# Side-chain changes in a nanobody designed against a DUF4143 domain-containing protein

The target was a bacterial DUF4143 domain-containing protein.

Target sequence: MISRYGKTNEKILSPKKVYVADLGIKNLFTGFRDKGSSFENYVYTKIKNKDPHYIYENGIEIDFITSDKTIIEVKYNSDFNAKQKALFESFSENEKIIIKNIHDIEMLNN

Starting nanobody, numbered sequentially along the chain: QVQLQESGGGLVQAGGSLRLSCAASGSSISNYSAGWYRQAPGKEREFVAAILSRGGTIYADSVKGRFTISRDNAKNTVYLQMNSLKPEDTAVYYCAVGKYLSSELDYWGQGTQVTVSS

The two are predicted to dock like this:
């Protein structure tokens, strides 16, 4: 489970996002019909020890920001829309990683 | 626009070392993330190493401890020091840079062949 990135009130008052720790269970529920959500959860399992939060501003969501302020977006066979790209780029002082498929997973090493 | 030129590839015996260079021209790459990727015949291109715009480094498991990525912003150049080379490291090595680290980076070099003989 991860909270929203922000000040203490934003973290507490905003909805939590839920991820499963064991993708075997998630694949039984979703794996045949929702590969994008399963892949996002797989990315979560690779970064869960980095204290990830989600970014949410004005109805636009970015998947993860980690404790070292790296922003990670999962784009499984998809691209940013204009609003999401603008929000993503508004974090000008943050390292940014885009994970598009399984071959990108090692970009999360460290 | 940025143009990238790799150099330093070649033939080396197993256990040897090579240093790859990726010289950028056209614009400074000091604020970009840079990466090295490789592709062997009949295989998909794979991530090797990256140096992020703020200096963090990332390595594929197969090269960690043997390869070191670095950059020299004054020379507008990114390096890959490859030690303890193995035949499995044989591939065309590509340098790429972009605003973000991604498998679809903005600018790519033409590649340099590295061949490691047993």

All structures and binding outcomes described here were computed, and none was measured.

## CDR1 and CDR2

N31T ranked about the same as the starting design, which remained the template. Neither asparagine nor threonine at this CDR1 position made steady contact with the target.

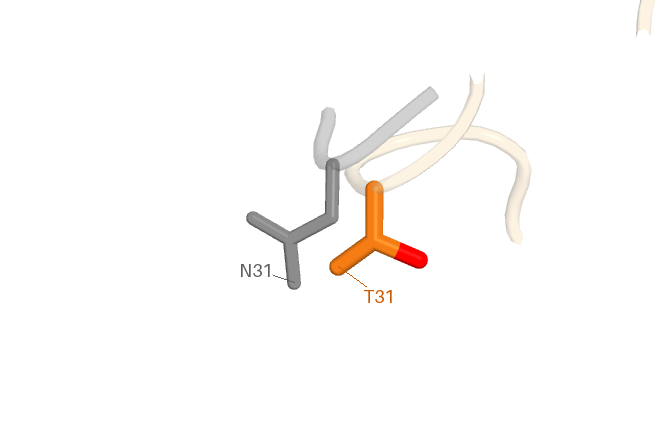
N31T, with no target residue near enough to draw; close-ups show old side chains in gray, new ones in orange and target residues in blue. The close-ups each come from a single predicted structure, whose polar contacts are dashed; only those that persist from model to model count as bonds in the text.

R54I+S102A was predicted to weaken binding. In CDR2, Arg54 had formed a salt bridge with target Glu93 and a hydrogen bond to its backbone. Isoleucine packed there but could make neither bond, a plausible cost that new backbone bonds from binder Gly55 and Gly56 to target Glu95 did not offset. CDR3 position 102 only grazed the target in either form.

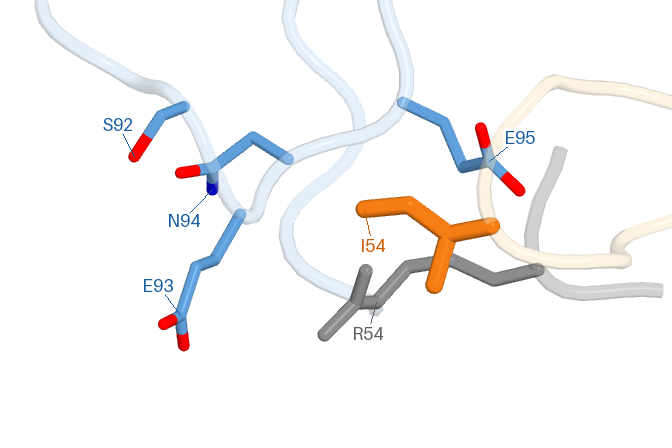
R54I beside target Ser92, Glu93, Asn94 and Glu95.

## CDR3 and the neighboring CDR2 contacts

S103E+E104A ranked worse. Binder Ser103 had hydrogen-bonded to target Asp104; glutamate instead bonded to target Asn101 and brought a like charge near that aspartate. Alanine at binder position 104 gave up a salt bridge with target Lys100. Either electrostatic change could have contributed.

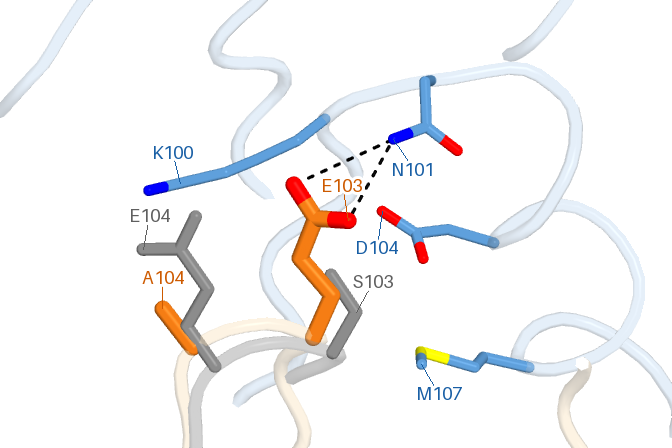
S103E+E104A with target Lys100, Asn101, Asp104 and Met107.

Weaker binding was also predicted for Y59R+S102I. Arginine kept the backbone hydrogen bond from binder position 59 to target Asn109, and Ile102 added packing against target Ile98 and Lys100. However, binder Glu44 and Glu104 stopped packing against target His103 and Lys100, respectively, suggesting a small shift in fit.

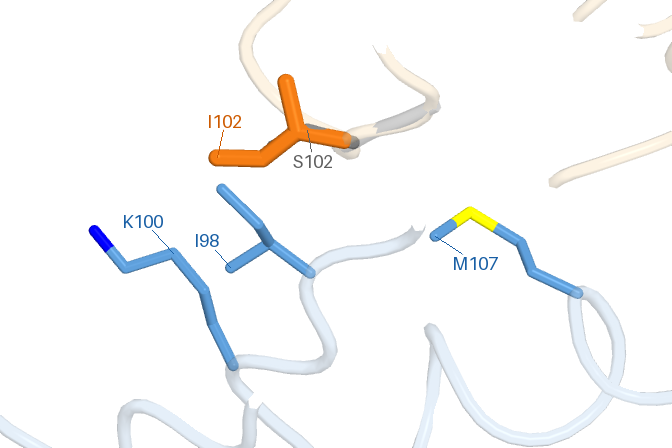
S102I near target Ile98, Lys100 and Met107.

The CDR2 pair L52F+Y59F ranked below the template. Phe52 extended leucine's contact with target Glu95 to Ile97, and Phe59 retained the backbone bond to target Asn109. Hydrogen bonds were lost from binder Ser53 to target Glu95 and from the binder Asp61 backbone to target Glu106.

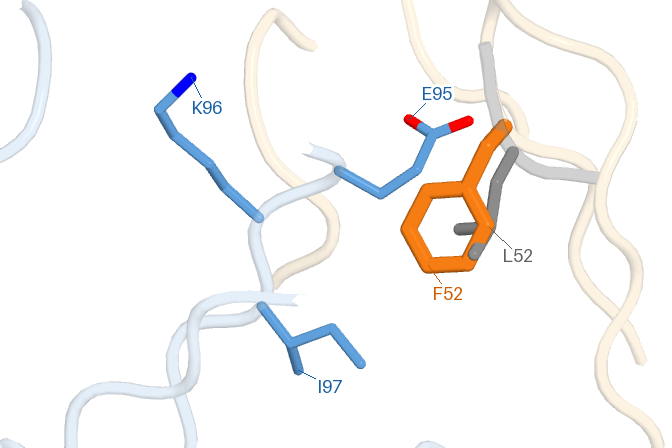
L52F beside target Glu95, Lys96 and Ile97.

I58F+Y100D ranked far worse and gave no reliable binding pose. Binder Ile58 had rested against target Met107 and Asn109. In CDR3, Tyr100 had packed against target Phe88, Glu89, Lys96 and Ile98 and hydrogen-bonded to Glu89. Aspartate would remove that ring and place one acid near another, although the bulkier Phe58 may also have interfered.

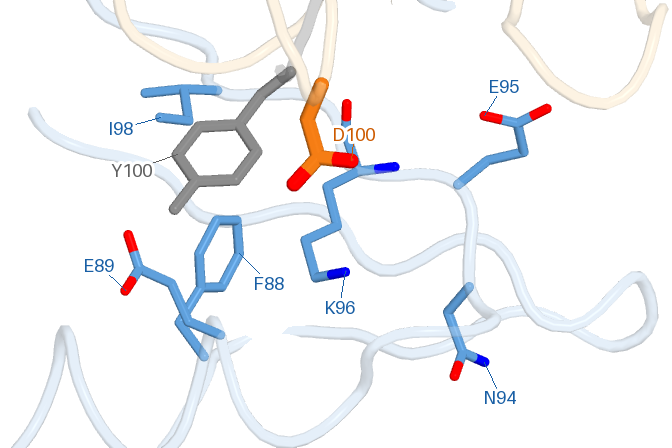
Y100D laid onto the template's pose, with target Phe88, Glu89, Lys96 and Ile98 among the residues drawn.

G55R+Y59N was predicted to weaken binding. Binder position 55 remained at the fringe of target Glu95, and Asn59 preserved the backbone bond to target Asn109. The contacts did not explain the decline.

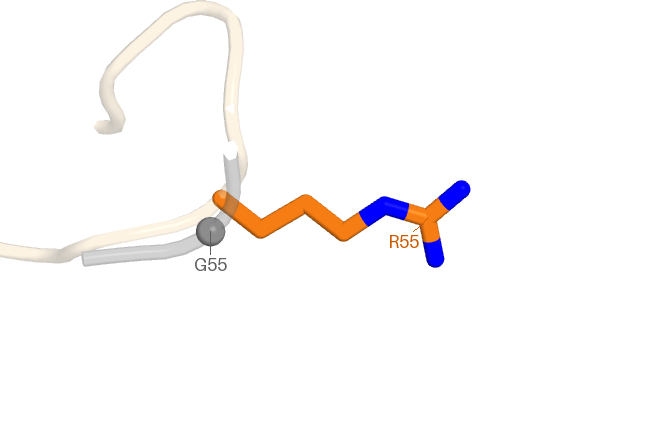
G55R, with no target residue near enough to draw.

With Y100F+S103T, predicted binding weakened sharply. Binder Phe100 still packed against target Phe88, Lys96 and Ile98 but, lacking a hydroxyl, lost the bond to Glu89. Binder Thr103 packed against target Asp104 and Met107 without serine's hydrogen bond. Two conservative changes thus each removed a polar link, and their effects could not be separated.

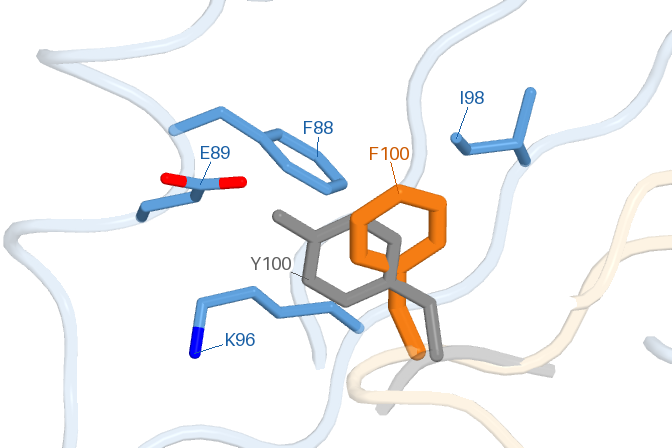
Y100F with target Phe88, Glu89, Lys96 and Ile98.

L52R+Y100W ranked far below the template, and its placement was too uncertain to assign contacts. Arginine added length and charge where leucine had lain against target Glu95, while tryptophan may have fitted the tyrosine site poorly.

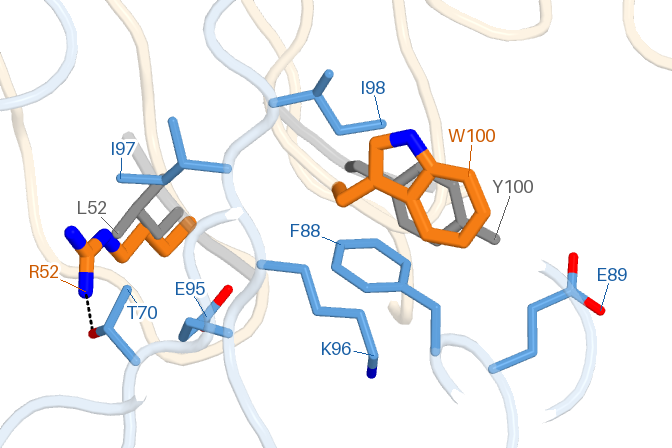
L52R+Y100W with nearby target residues including Phe88, Glu89, Glu95 and Ile97.

A large drop in rank followed S33D+L101Y, again without a dependable pose. Binder Leu101 had paired its backbone with target strand residues Lys96 and Ile98 while its side chain packed against Ile97 and Met107. Tyrosine may have crowded this site, and binder Asp33 would have added a negative charge near target Glu95.

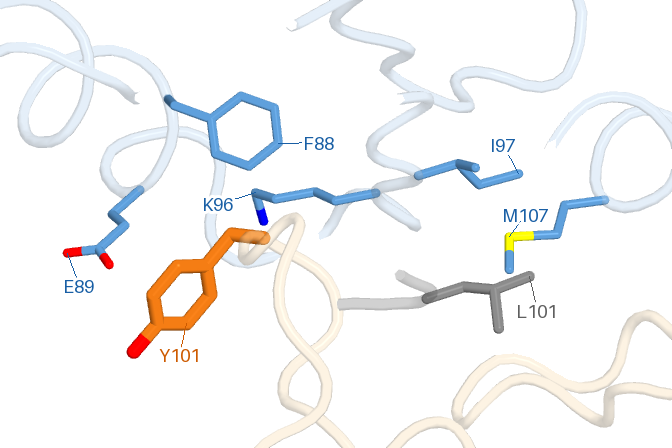
L101Y laid onto the template's pose, with target Lys96, Ile97 and Met107 among the residues drawn.

S33V+E104D was predicted to strengthen binding and became the new template. Val33 in CDR1, like serine, only brushed target Glu95. The shorter Asp104 in the binder kept the salt bridge with target Lys100 and no longer lay close to target Asp79. Relief of that repulsion was a plausible explanation, but neither change was tested alone.

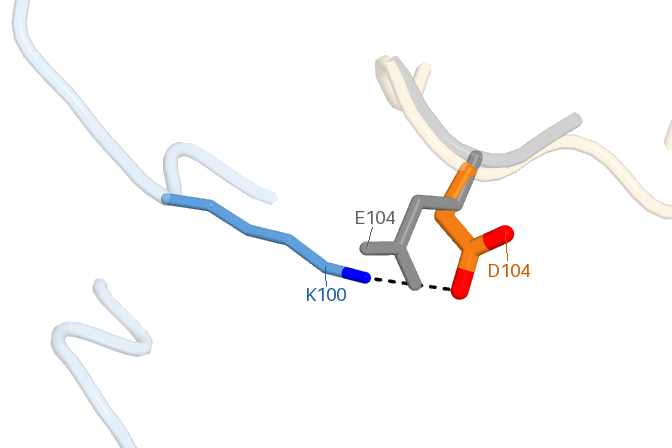
E104D beside target Lys100.

## CDR3 along the target strand

Y100M ranked worse than this new template. Methionine retained packing against target Phe88, Lys96 and Ile98, and binder Ser102 gained contact with Ile98, but both packing and hydrogen bonding to target Glu89 disappeared. As with the phenylalanine candidate, this suggested that hydrophobic contact alone could not replace tyrosine.

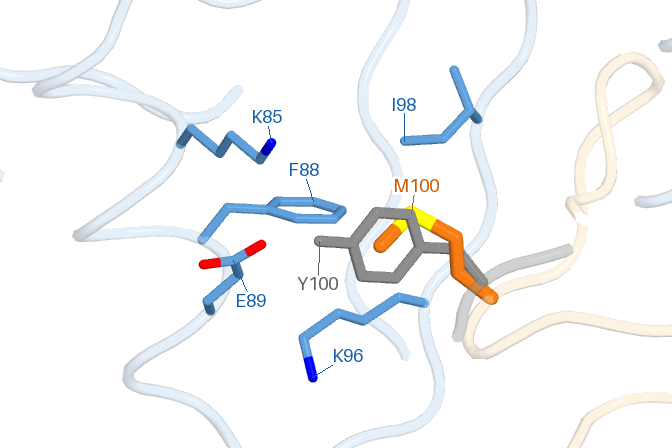
Y100M with target Lys85, Phe88, Glu89, Lys96 and Ile98.

L105M ranked better and was carried forward into the template. Neither residue at this CDR3 position touched the target steadily, so the contacts left the gain unexplained.

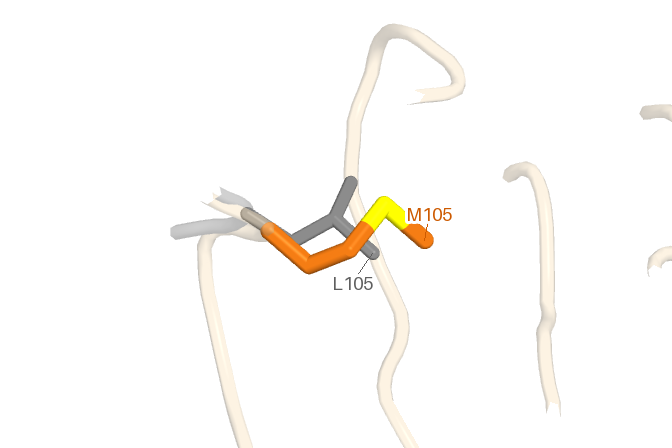
L105M, with no target residue near enough to draw.

On its own, L101Y was predicted to weaken binding greatly, leaving no trustworthy pose. The change therefore did not need S33D to be damaging. A rigid, larger ring probably could not occupy leucine's space against target Ile97 and Met107 while preserving the backbone pairing.

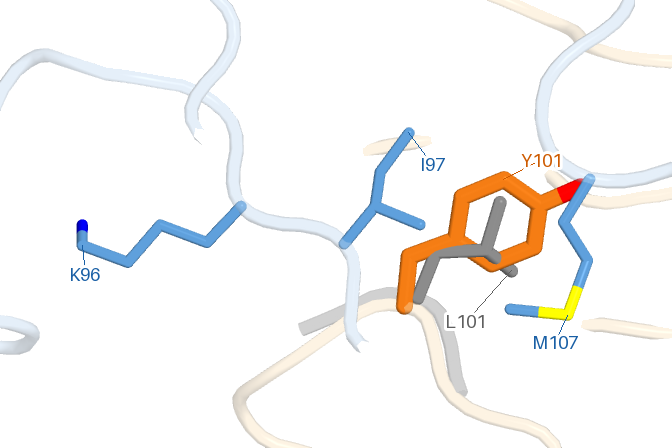
L101Y with target Lys96, Ile97 and Met107.

## Positions 52 and 101 near target Ile97

L52F alone left the ranking essentially unchanged and was not adopted. The ring again reached target Ile97, while hydrogen bonds from binder Ser53 and the Arg54 backbone to target Glu95 were lost, perhaps an even trade. This hinted that Y59F contributed to the earlier pair's decline, though the templates differed.

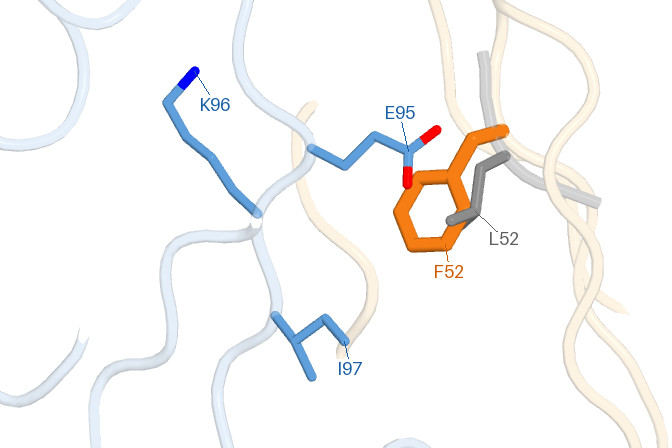
L52F with target Glu95, Lys96 and Ile97.

L52H+L101D ranked far worse, with no well-defined pose. Histidine replaced the leucine packed against target Glu95, and aspartate would have put a charge against hydrophobic target Ile97 and Met107. The latter seemed the likelier cause but was not isolated.

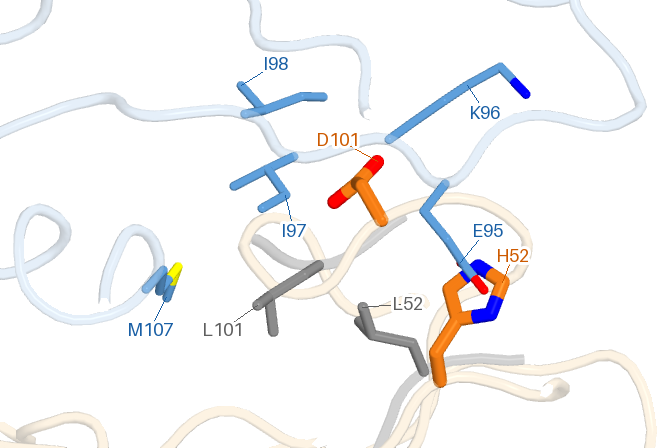
L52H+L101D laid onto the template's pose, with target Glu95, Lys96, Ile97, Ile98 and Met107.

## The whole interface

The best design carried S33V+E104D+L105M and ranked far better than the start. Its confidently predicted interface also included a salt bridge from the unchanged binder Lys99 to target Glu89.

Final sequence: QVQLQESGGGLVQAGGSLRLSCAASGSSISNYVAGWYRQAPGKEREFVAAILSRGGTIYADSVKGRFTISRDNAKNTVYLQMNSLKPEDTAVYYCAVGKYLSSDMDYWGQGTQVTVSS

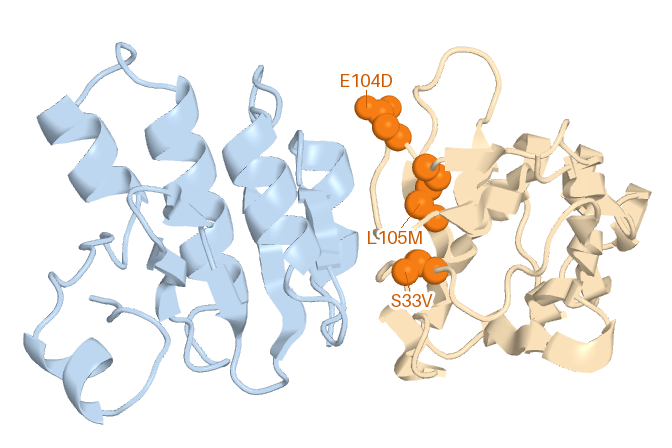
The final complex, with the target in pale blue, the binder in pale orange and the changed side chains as orange spheres.

The predictions favored a CDR3 paired with the target's Lys96–Ile98 strand. Binder position 100 was best served by tyrosine, which combined ring packing with a hydrogen bond to target Glu89, and position 101 by leucine against target Ile97 and Met107. With less certainty, because the changes came in pairs, they favored serine at binder 103 to bond with target Asp104, a short acid at binder 104 for target Lys100, and arginine at binder 54 for target Glu93.

Binder Tyr37, Phe47 and Ile58 supplied hydrophobic cover for target Met107, while binder Glu44, Ser53 and Asp61 provided polar links, though none was tested alone. Tyr59 was best left in place, since every candidate replacing it ranked worse despite keeping its backbone bond. The predictions argued against a large ring or negative charge at binder 101, like charges near the target's acids, and extra packing gained at the expense of CDR3 hydrogen bonds.